# A nanobody against the strand and helix face of FlbD

The starting nanobody covered a surface of the bacterial flagellar protein FlbD formed by a short strand and a helix. Its CDR2 loop lay near the strand, while CDR1 and CDR3 met the helix. All structures and binding effects described here were computed, not measured.

Target sequence: MIPLTRLNGSEVWVNALLIESVEASPDTVVTLSTGRKLVVRETVGEIADRVTDYYRSIGLVRGIRGHRREGGSRDE

Starting nanobody: QVKLEESGGGSVQAGGSLRLSCAASGHIDIFAIMGWFRQVPGKEREGVARILILLRIIWYADSVRDRFTISQDNAKNTVYLQMNSLKLEDTAIYYCTLTNYVRSSGTPEPYVWGQGTQVTVSS

Computed backbone of the complex, before any changes:
Amino acid sequence: MIPLTRLNGSEVWVNALLIESVEASPDTVVTLSTGRKLVVRETVGEIADRVTDYYRSIGLVRGIRGHRREGGSRDE
Amino acid sequence: QVKLEESGGGSVQAGGSLRLSCAASGHIDIFAIMGWFRQVPGKEREGVARILILLRIIWYADSVRDRFTISQDNAKNTVYLQMNSLKLEDTAIYYCTLTNYVRSSGTPEPYVWGQGTQVTVSS
Repeated sequence: MIPLTRLNGSEVWVNALLIESVEASPDTVVTLSTGRKLVVRETVGEIADRVTDYYRSIGLVRGIRGHRREGGSRDE
Repeated sequence: QVKLEESGGGSVQAGGSLRLSCAASGHIDIFAIMGWFRQVPGKEREGVARILILLRIIWYADSVRDRFTISQDNAKNTVYLQMNSLKLEDTAIYYCTLTNYVRSSGTPEPYVWGQGTQVTVSS
């Protein structure tokens, strides 16, 4: 869950795994995979930071699978 | 290892349209940013359009805003650049690029580059 702020200042906690898209127009609109839309005060960059931080906290990070040898990276 | 395959370049008259595509093969990071840079000979490379795949966050250069549209096909690991209302100054080599989102750094320098495709706009 990540916290976001509605335009009226109220807090809403959102499941980051359900976020499908984020766009500025001109306010930031978060679209969930359920089809729900939230208009929030956070910038697109702030949301990108919070979502990537969340994915890292649950083990969804770049390169966490470790280095492995694939046939394409080595001719064995 | 990720490879990028570009297609769709060519010659067109000013005011015309072209559509570039770029397919990524291999494993890409969940935070991948795909898109295009371009280079006019004798000048520095400049970013044209990029998309953070995970969140569909898009960045455009001011010079192409409202004329170019980047889009994605997640099923194919493919991004597209629709270039409309082409101008003489859009003539360049267009490179498909890959990088990853870095917290608070915006869109860092690409670490994978395609071979480039020539786009030529004539009057």

Residues are numbered sequentially along each chain, without an antibody numbering scheme. Each step applied swaps to the current lead, the best nanobody up to that point.

## 1. D29A, I30W and L55N

In CDR1, Asp29 had no stable contact and Ile30 lay against target Tyr55. CDR2's Leu55 packed on target Ile19, Val22, Ala48 and Val51 and made a backbone hydrogen bond with Val22. Computed binding went down sharply, leaving no reliable pose. Polar asparagine may have suited that hydrophobic patch poorly, though bulky tryptophan could also have been responsible.

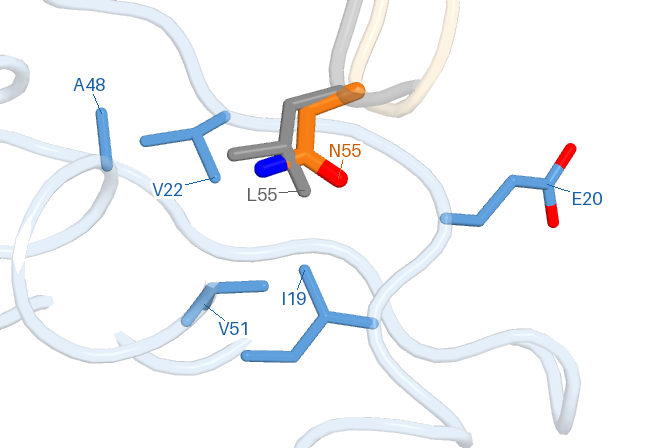
L55N overlaid on the earlier pose near target Ile19, Val22, Ala48 and Val51, with the old side chain gray, the new one orange and target residues blue. The close-ups each come from a single predicted structure, whose polar contacts are dashed; the discussion ignores those that don't recur across predictions.

## 2. I30N, L55G and R56G

Binder Ile30 and Leu55 had the contacts just described, while binder Arg56 formed a salt bridge with target Glu20 and rested on Ser21. Computed binding went up, and this variant became the current lead.

The pose shifted. Asn30 met target Val61, and Gly55 only grazed the target from Ile19 to Val22. Binder Gly56 and Ile58 both hydrogen-bonded to target Val22, backbone to backbone. Binder Ile57 left target Val44 and gained Ile47 and Val51. The flexible glycines probably let CDR2 settle along the strand, outweighing the lost salt bridge and leucine packing, although no swap was tested alone.

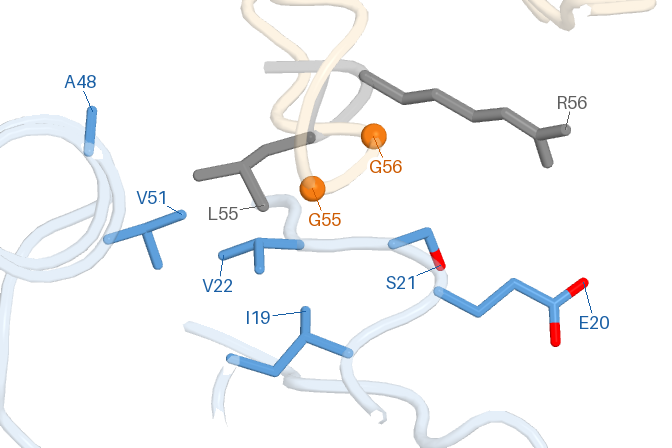
L55G and R56G beside target Ile19, Glu20, Ser21, Val22, Ala48 and Val51.

## 3. I53W, G55D and S104H

Binder Ile53 had no lasting contact, Gly55 skimmed the strand, and CDR3's Ser104 hydrogen-bonded to target Asp49 through backbone and side chain. Computed binding went far down, with no dependable pose. Aspartate near target Glu20 may have been repelled, or the larger rings may have distorted the loops.

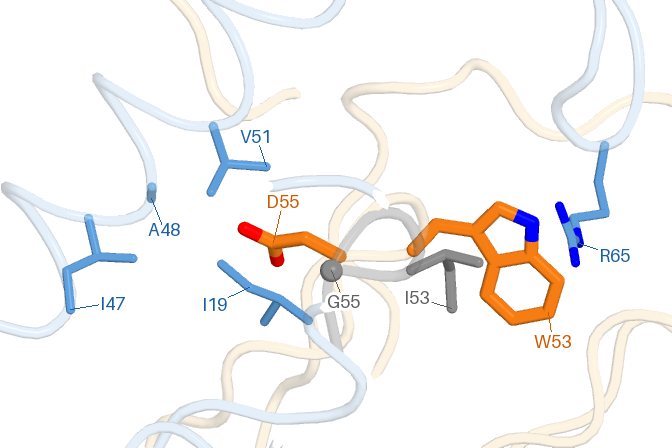
G55D and I53W overlaid on the earlier pose near target Ile19, Ile47, Ala48 and Val51.

## 4. D29S, F31L and S104G

In CDR1, Asp29 held no steady contact, whereas Phe31 packed on target Thr52, Tyr55, Arg56 and Val61. Binder Ser104 bonded to target Asp49. These swaps sent computed binding down.

Ser29 gained nothing, Leu31 reached only target Thr52 and Val61, and Gly104 kept just the backbone bond. Leucine probably covered less of the helix than the flat aromatic ring, and the missing serine hydroxyl may have added to the loss.

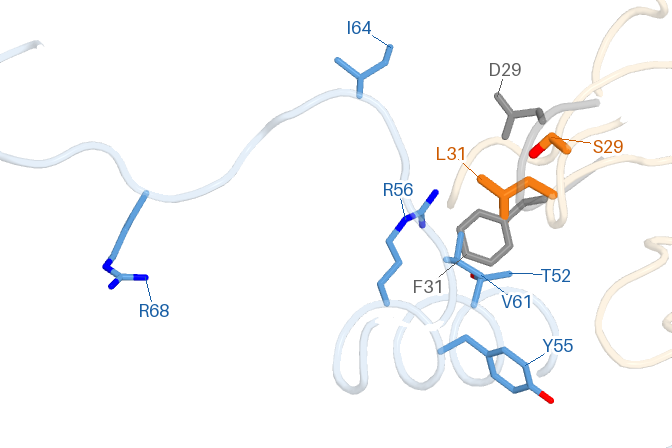
F31L and D29S with target Thr52, Tyr55, Arg56 and Val61.

## 5. F31L and I58K

Binder Phe31 lay across the helix, and Ile58 made its backbone bond to target Val22. Computed binding went down.

Lys58 preserved that bond and packed on target Glu23, while binder Asn30 gained a hydrogen bond to the backbone of target Leu60. Leu31, however, touched only target Thr52. The gains apparently failed to replace the aromatic packing.

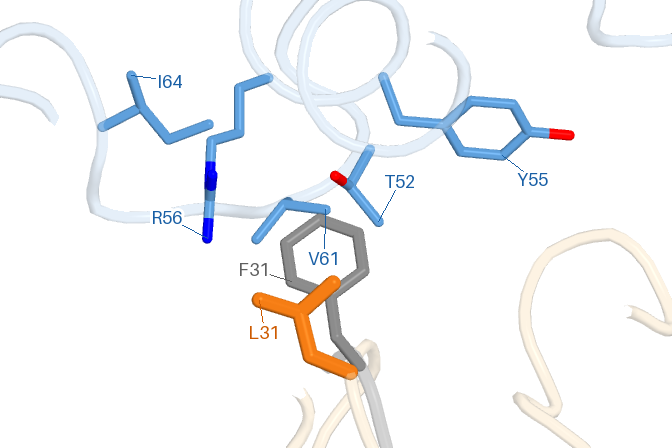
F31L with target Thr52, Tyr55, Arg56 and Val61.

## 6. N30F and L52Y

Binder Asn30 rested on target Val61, and CDR2's Leu52 brushed target Ala48 and Thr52. Down went computed binding, by a wide margin, and no convincing pose emerged. Either new ring may have crowded the interface.

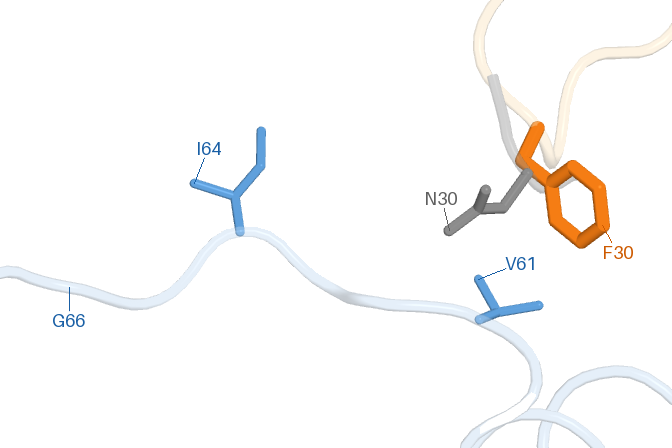
N30F near target Val61, Ile64 and Gly66.

## 7. G26W and D29Q

Neither Gly26 nor Asp29 in CDR1 touched the target consistently. Computed binding went steeply down, and the pose became uncertain. The contacts did not explain this, though replacing glycine may have altered the loop's shape.

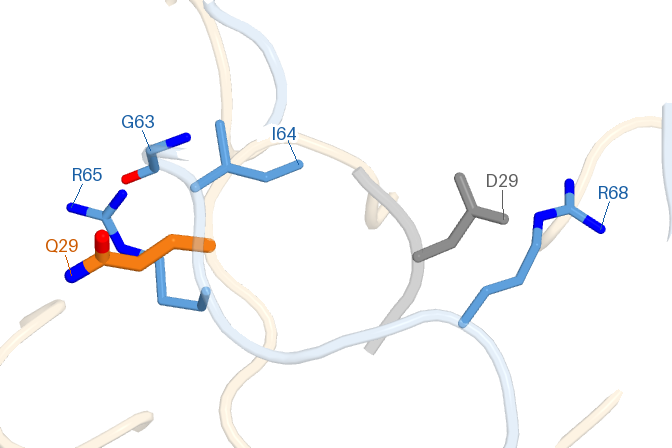
D29Q overlaid on the earlier pose near target Gly63, Ile64, Arg65 and Arg68.

## 8. L54S, G55N and I58F

Within CDR2, Leu54 packed on target Tyr55, Gly55 grazed the strand, and Ile58 bonded to target Val22. Computed binding went down heavily, without a trustworthy pose. Serine probably gave up hydrophobic packing, and the other swaps may have disturbed the backbone pairing.

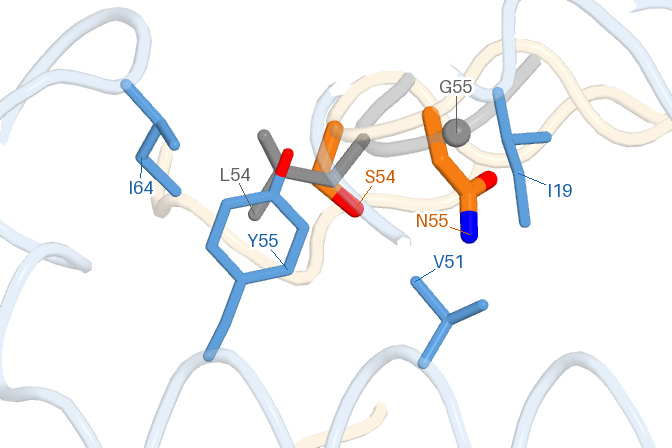
G55N and L54S overlaid on the earlier pose near target Ile19, Val51 and Tyr55.

## 9. I28W and F31L

Binder Ile28 had no persistent contact, while Phe31 covered target Thr52, Tyr55, Arg56 and Val61. The pair took computed binding down.

Trp28 found no steady partner, and Leu31 retained only target Thr52 and Val61. Every variant containing F31L had lost this position's packing on target Tyr55 and Arg56 and fared worse, suggesting that the ring mattered.

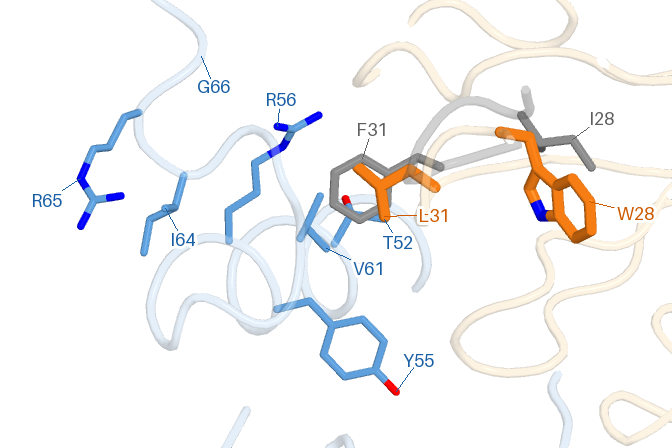
F31L and I28W with target Thr52, Tyr55, Arg56 and Val61.

## 10. G26W, L52R and G56L

Binder Gly26 had no regular partner, Leu52 lightly touched the helix, and Gly56 bonded to target Val22. Computed binding went a long way down, and no pose was credible. Leucine might have hindered the strand pairing, or arginine might have fitted poorly by target Ala48. G26W had also been in the unfavorable variant of step 7.

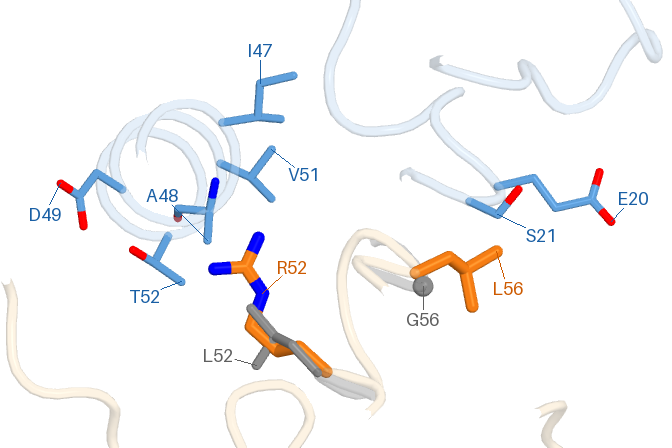
G56L and L52R overlaid on the earlier pose near target Glu20, Ser21, Ala48 and Thr52.

## 11. D29S and F31P

Binder Asp29 lacked a stable contact, and Phe31 packed against the helix. A large downward move in computed binding followed, with the pose left in doubt. Proline was the likelier cause, since it removed the aromatic ring and constrained the backbone, and D29S had been compatible with a defined pose in step 4.

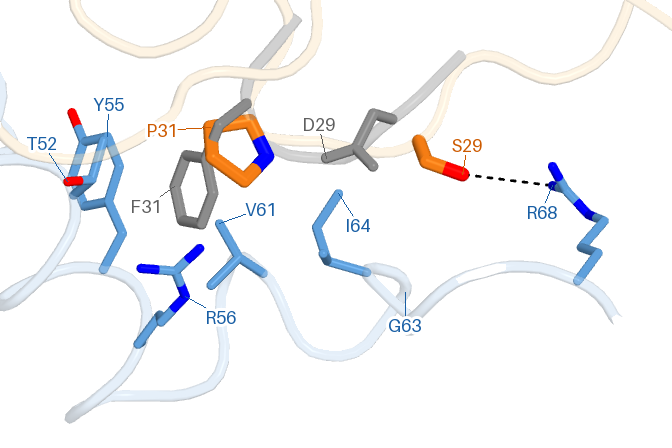
F31P and D29S with target Thr52, Tyr55, Arg56 and Val61.

## 12. G26R, F31W and Y101F

Binder Gly26 made no steady contact, while Phe31 lay on the helix. CDR3's Tyr101 packed on target Ala48, Asp49 and Thr52, hydrogen-bonding to Asp49 and the backbone of Gly45. Computed binding went down severely, and no reliable pose remained.

Both aromatic positions stayed aromatic, but tryptophan may have been too large, and phenylalanine lacked tyrosine's hydrogen-bonding hydroxyl. G26R could also have contributed.

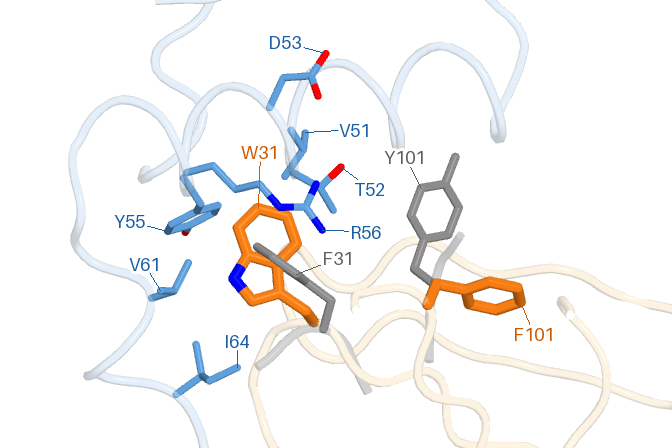
Y101F and F31W overlaid on the earlier pose near target Thr52, Asp53, Tyr55 and Arg56.

## 13. F31E and Y101N

Binder Phe31 and Tyr101 both packed on the helix, sharing target Thr52. With these swaps, computed binding went far down.

The nanobody took a different pose, in which Glu31 merely brushed target Tyr54 and Ile58, and Asn101 had no lasting contact. Losing both rings probably removed much of its hold on the helix.

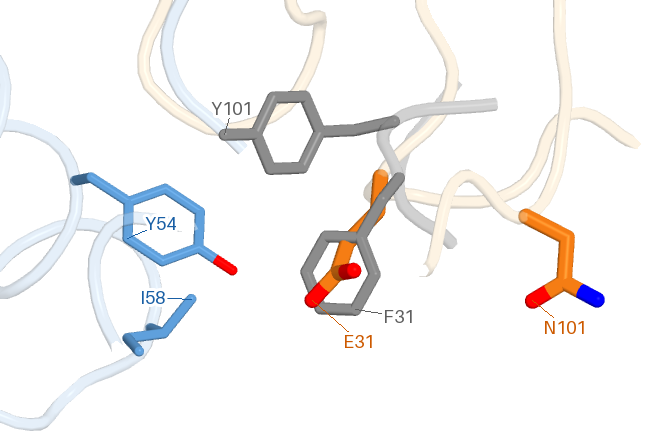
F31E and Y101N near target Tyr54 and Ile58, with the old binder overlaid on the new pose.

## 14. I57S and Y101K

Binder Ile57 nestled among target Val22, Ile47, Ala48 and Val51, while Tyr101 lay by target Asp49. Computed binding went down greatly, leaving the pose unresolved. Serine probably left the hydrophobic patch unfilled, and lysine, despite the nearby acid, could not supply a flat ring.

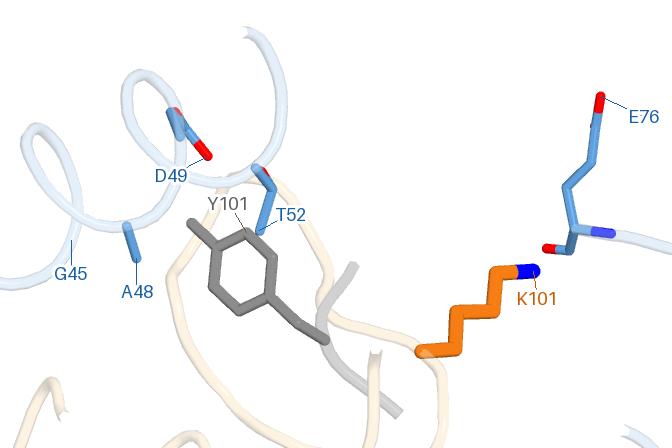
Y101K overlaid on the earlier pose near target Gly45, Ala48, Asp49 and Thr52.

## 15. N30F and F31Y

Binder Asn30 touched target Val61, and Phe31 spanned that residue and the helix. The change drove computed binding far down, with no firm pose. N30F had accompanied a similar loss in step 6, so the added hydroxyl at position 31 could not be singled out.

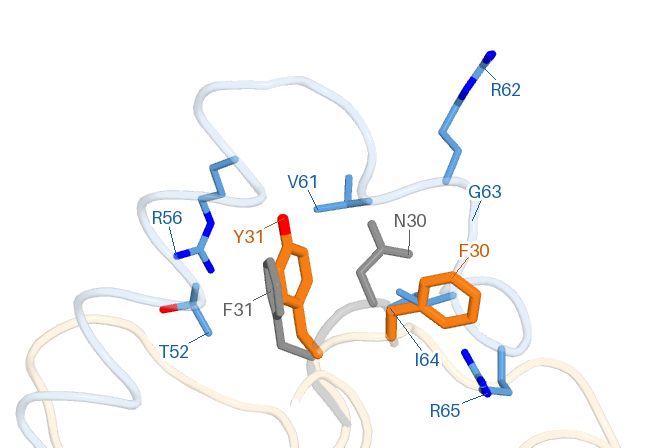
F31Y and N30F overlaid on the earlier pose near target Thr52, Arg56 and Val61.

## 16. I33V and L54I

CDR1's Ile33 had no stable target contact, and CDR2's Leu54 packed on target Tyr55. Computed binding went up, making this variant the current lead.

Val33 still had no steady contact, and Ile54 kept the packing on target Tyr55. Binder Ser104 lost its side-chain bond to target Asp49 but kept the backbone one. These contacts did not explain the gain, which may have come from subtle changes in loop packing.

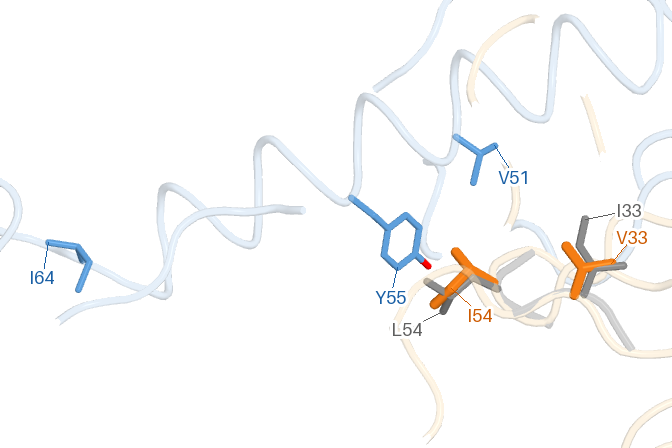
L54I and I33V near target Val51, Tyr55 and Ile64.

## 17. L52V, G55N and Y101R

Binder Leu52 brushed the helix, Gly55 skimmed the strand, and Tyr101 packed and hydrogen-bonded around target Asp49. Computed binding went sharply down, and no dependable pose was found. Like lysine, arginine may have been a poor substitute for the tyrosine ring, though either CDR2 swap could have shared the blame.

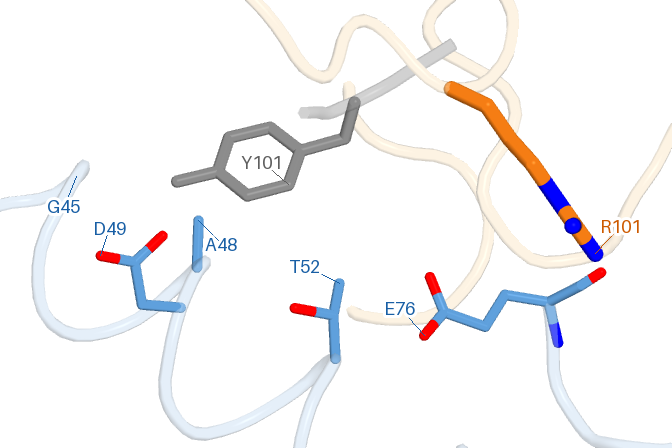
Y101R overlaid on the earlier pose near target Gly45, Ala48, Asp49 and Thr52.

## The resulting design

The best design came from step 16 and carried I30N, I33V, L54I, L55G and R56G. Its computed binding was far above the starting level, with moderate confidence in the modelled interface. Alongside the contacts already described, binder Trp59 packed on target Val44 and Ala48, and framework Arg65 hydrogen-bonded to the backbone of target Ala24.

Final nanobody: QVKLEESGGGSVQAGGSLRLSCAASGHIDNFAVMGWFRQVPGKEREGVARILIIGGIIWYADSVRDRFTISQDNAKNTVYLQMNSLKLEDTAIYYCTLTNYVRSSGTPEPYVWGQGTQVTVSS

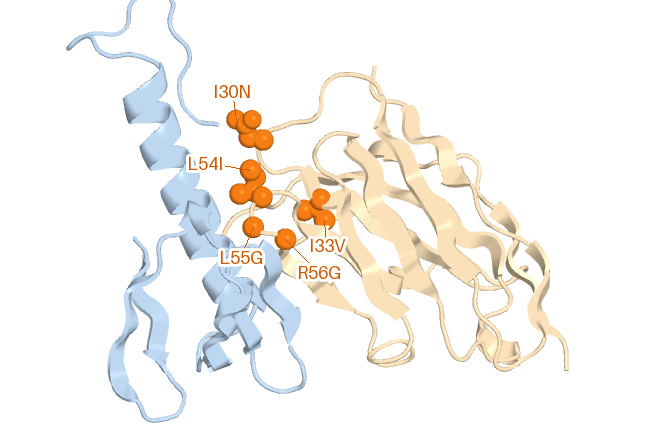
The whole final complex, with the target pale blue, the binder pale orange and side chains that differ from the start as orange spheres.

## What FlbD wants from a binder

Along the strand, the predictions favored backbone pairing of binder positions 56 and 58 with target Val22, with glycines at binder positions 55 and 56. Hydrophobic side chains accompanied that pairing: binder Ile57 against target Val22, Ile47, Ala48 and Val51, and binder Ile54 against target Tyr55.

On the helix, they favored binder Phe31 over target Thr52, Tyr55 and Arg56, and binder Tyr101 for both packing and hydrogen bonding around target Asp49. Binder Arg103 kept a salt bridge to target Asp53 but was never varied. Binder Ser104's backbone bond to target Asp49 persisted, while its side-chain bond appeared dispensable.

The predictions disfavored variants that replaced binder Phe31 or Tyr101, put side chains back at binder positions 55 or 56, or added bulk at positions 26, 30 or 52. Because swaps always came in groups, these cautions applied more firmly to the combinations than to any single residue.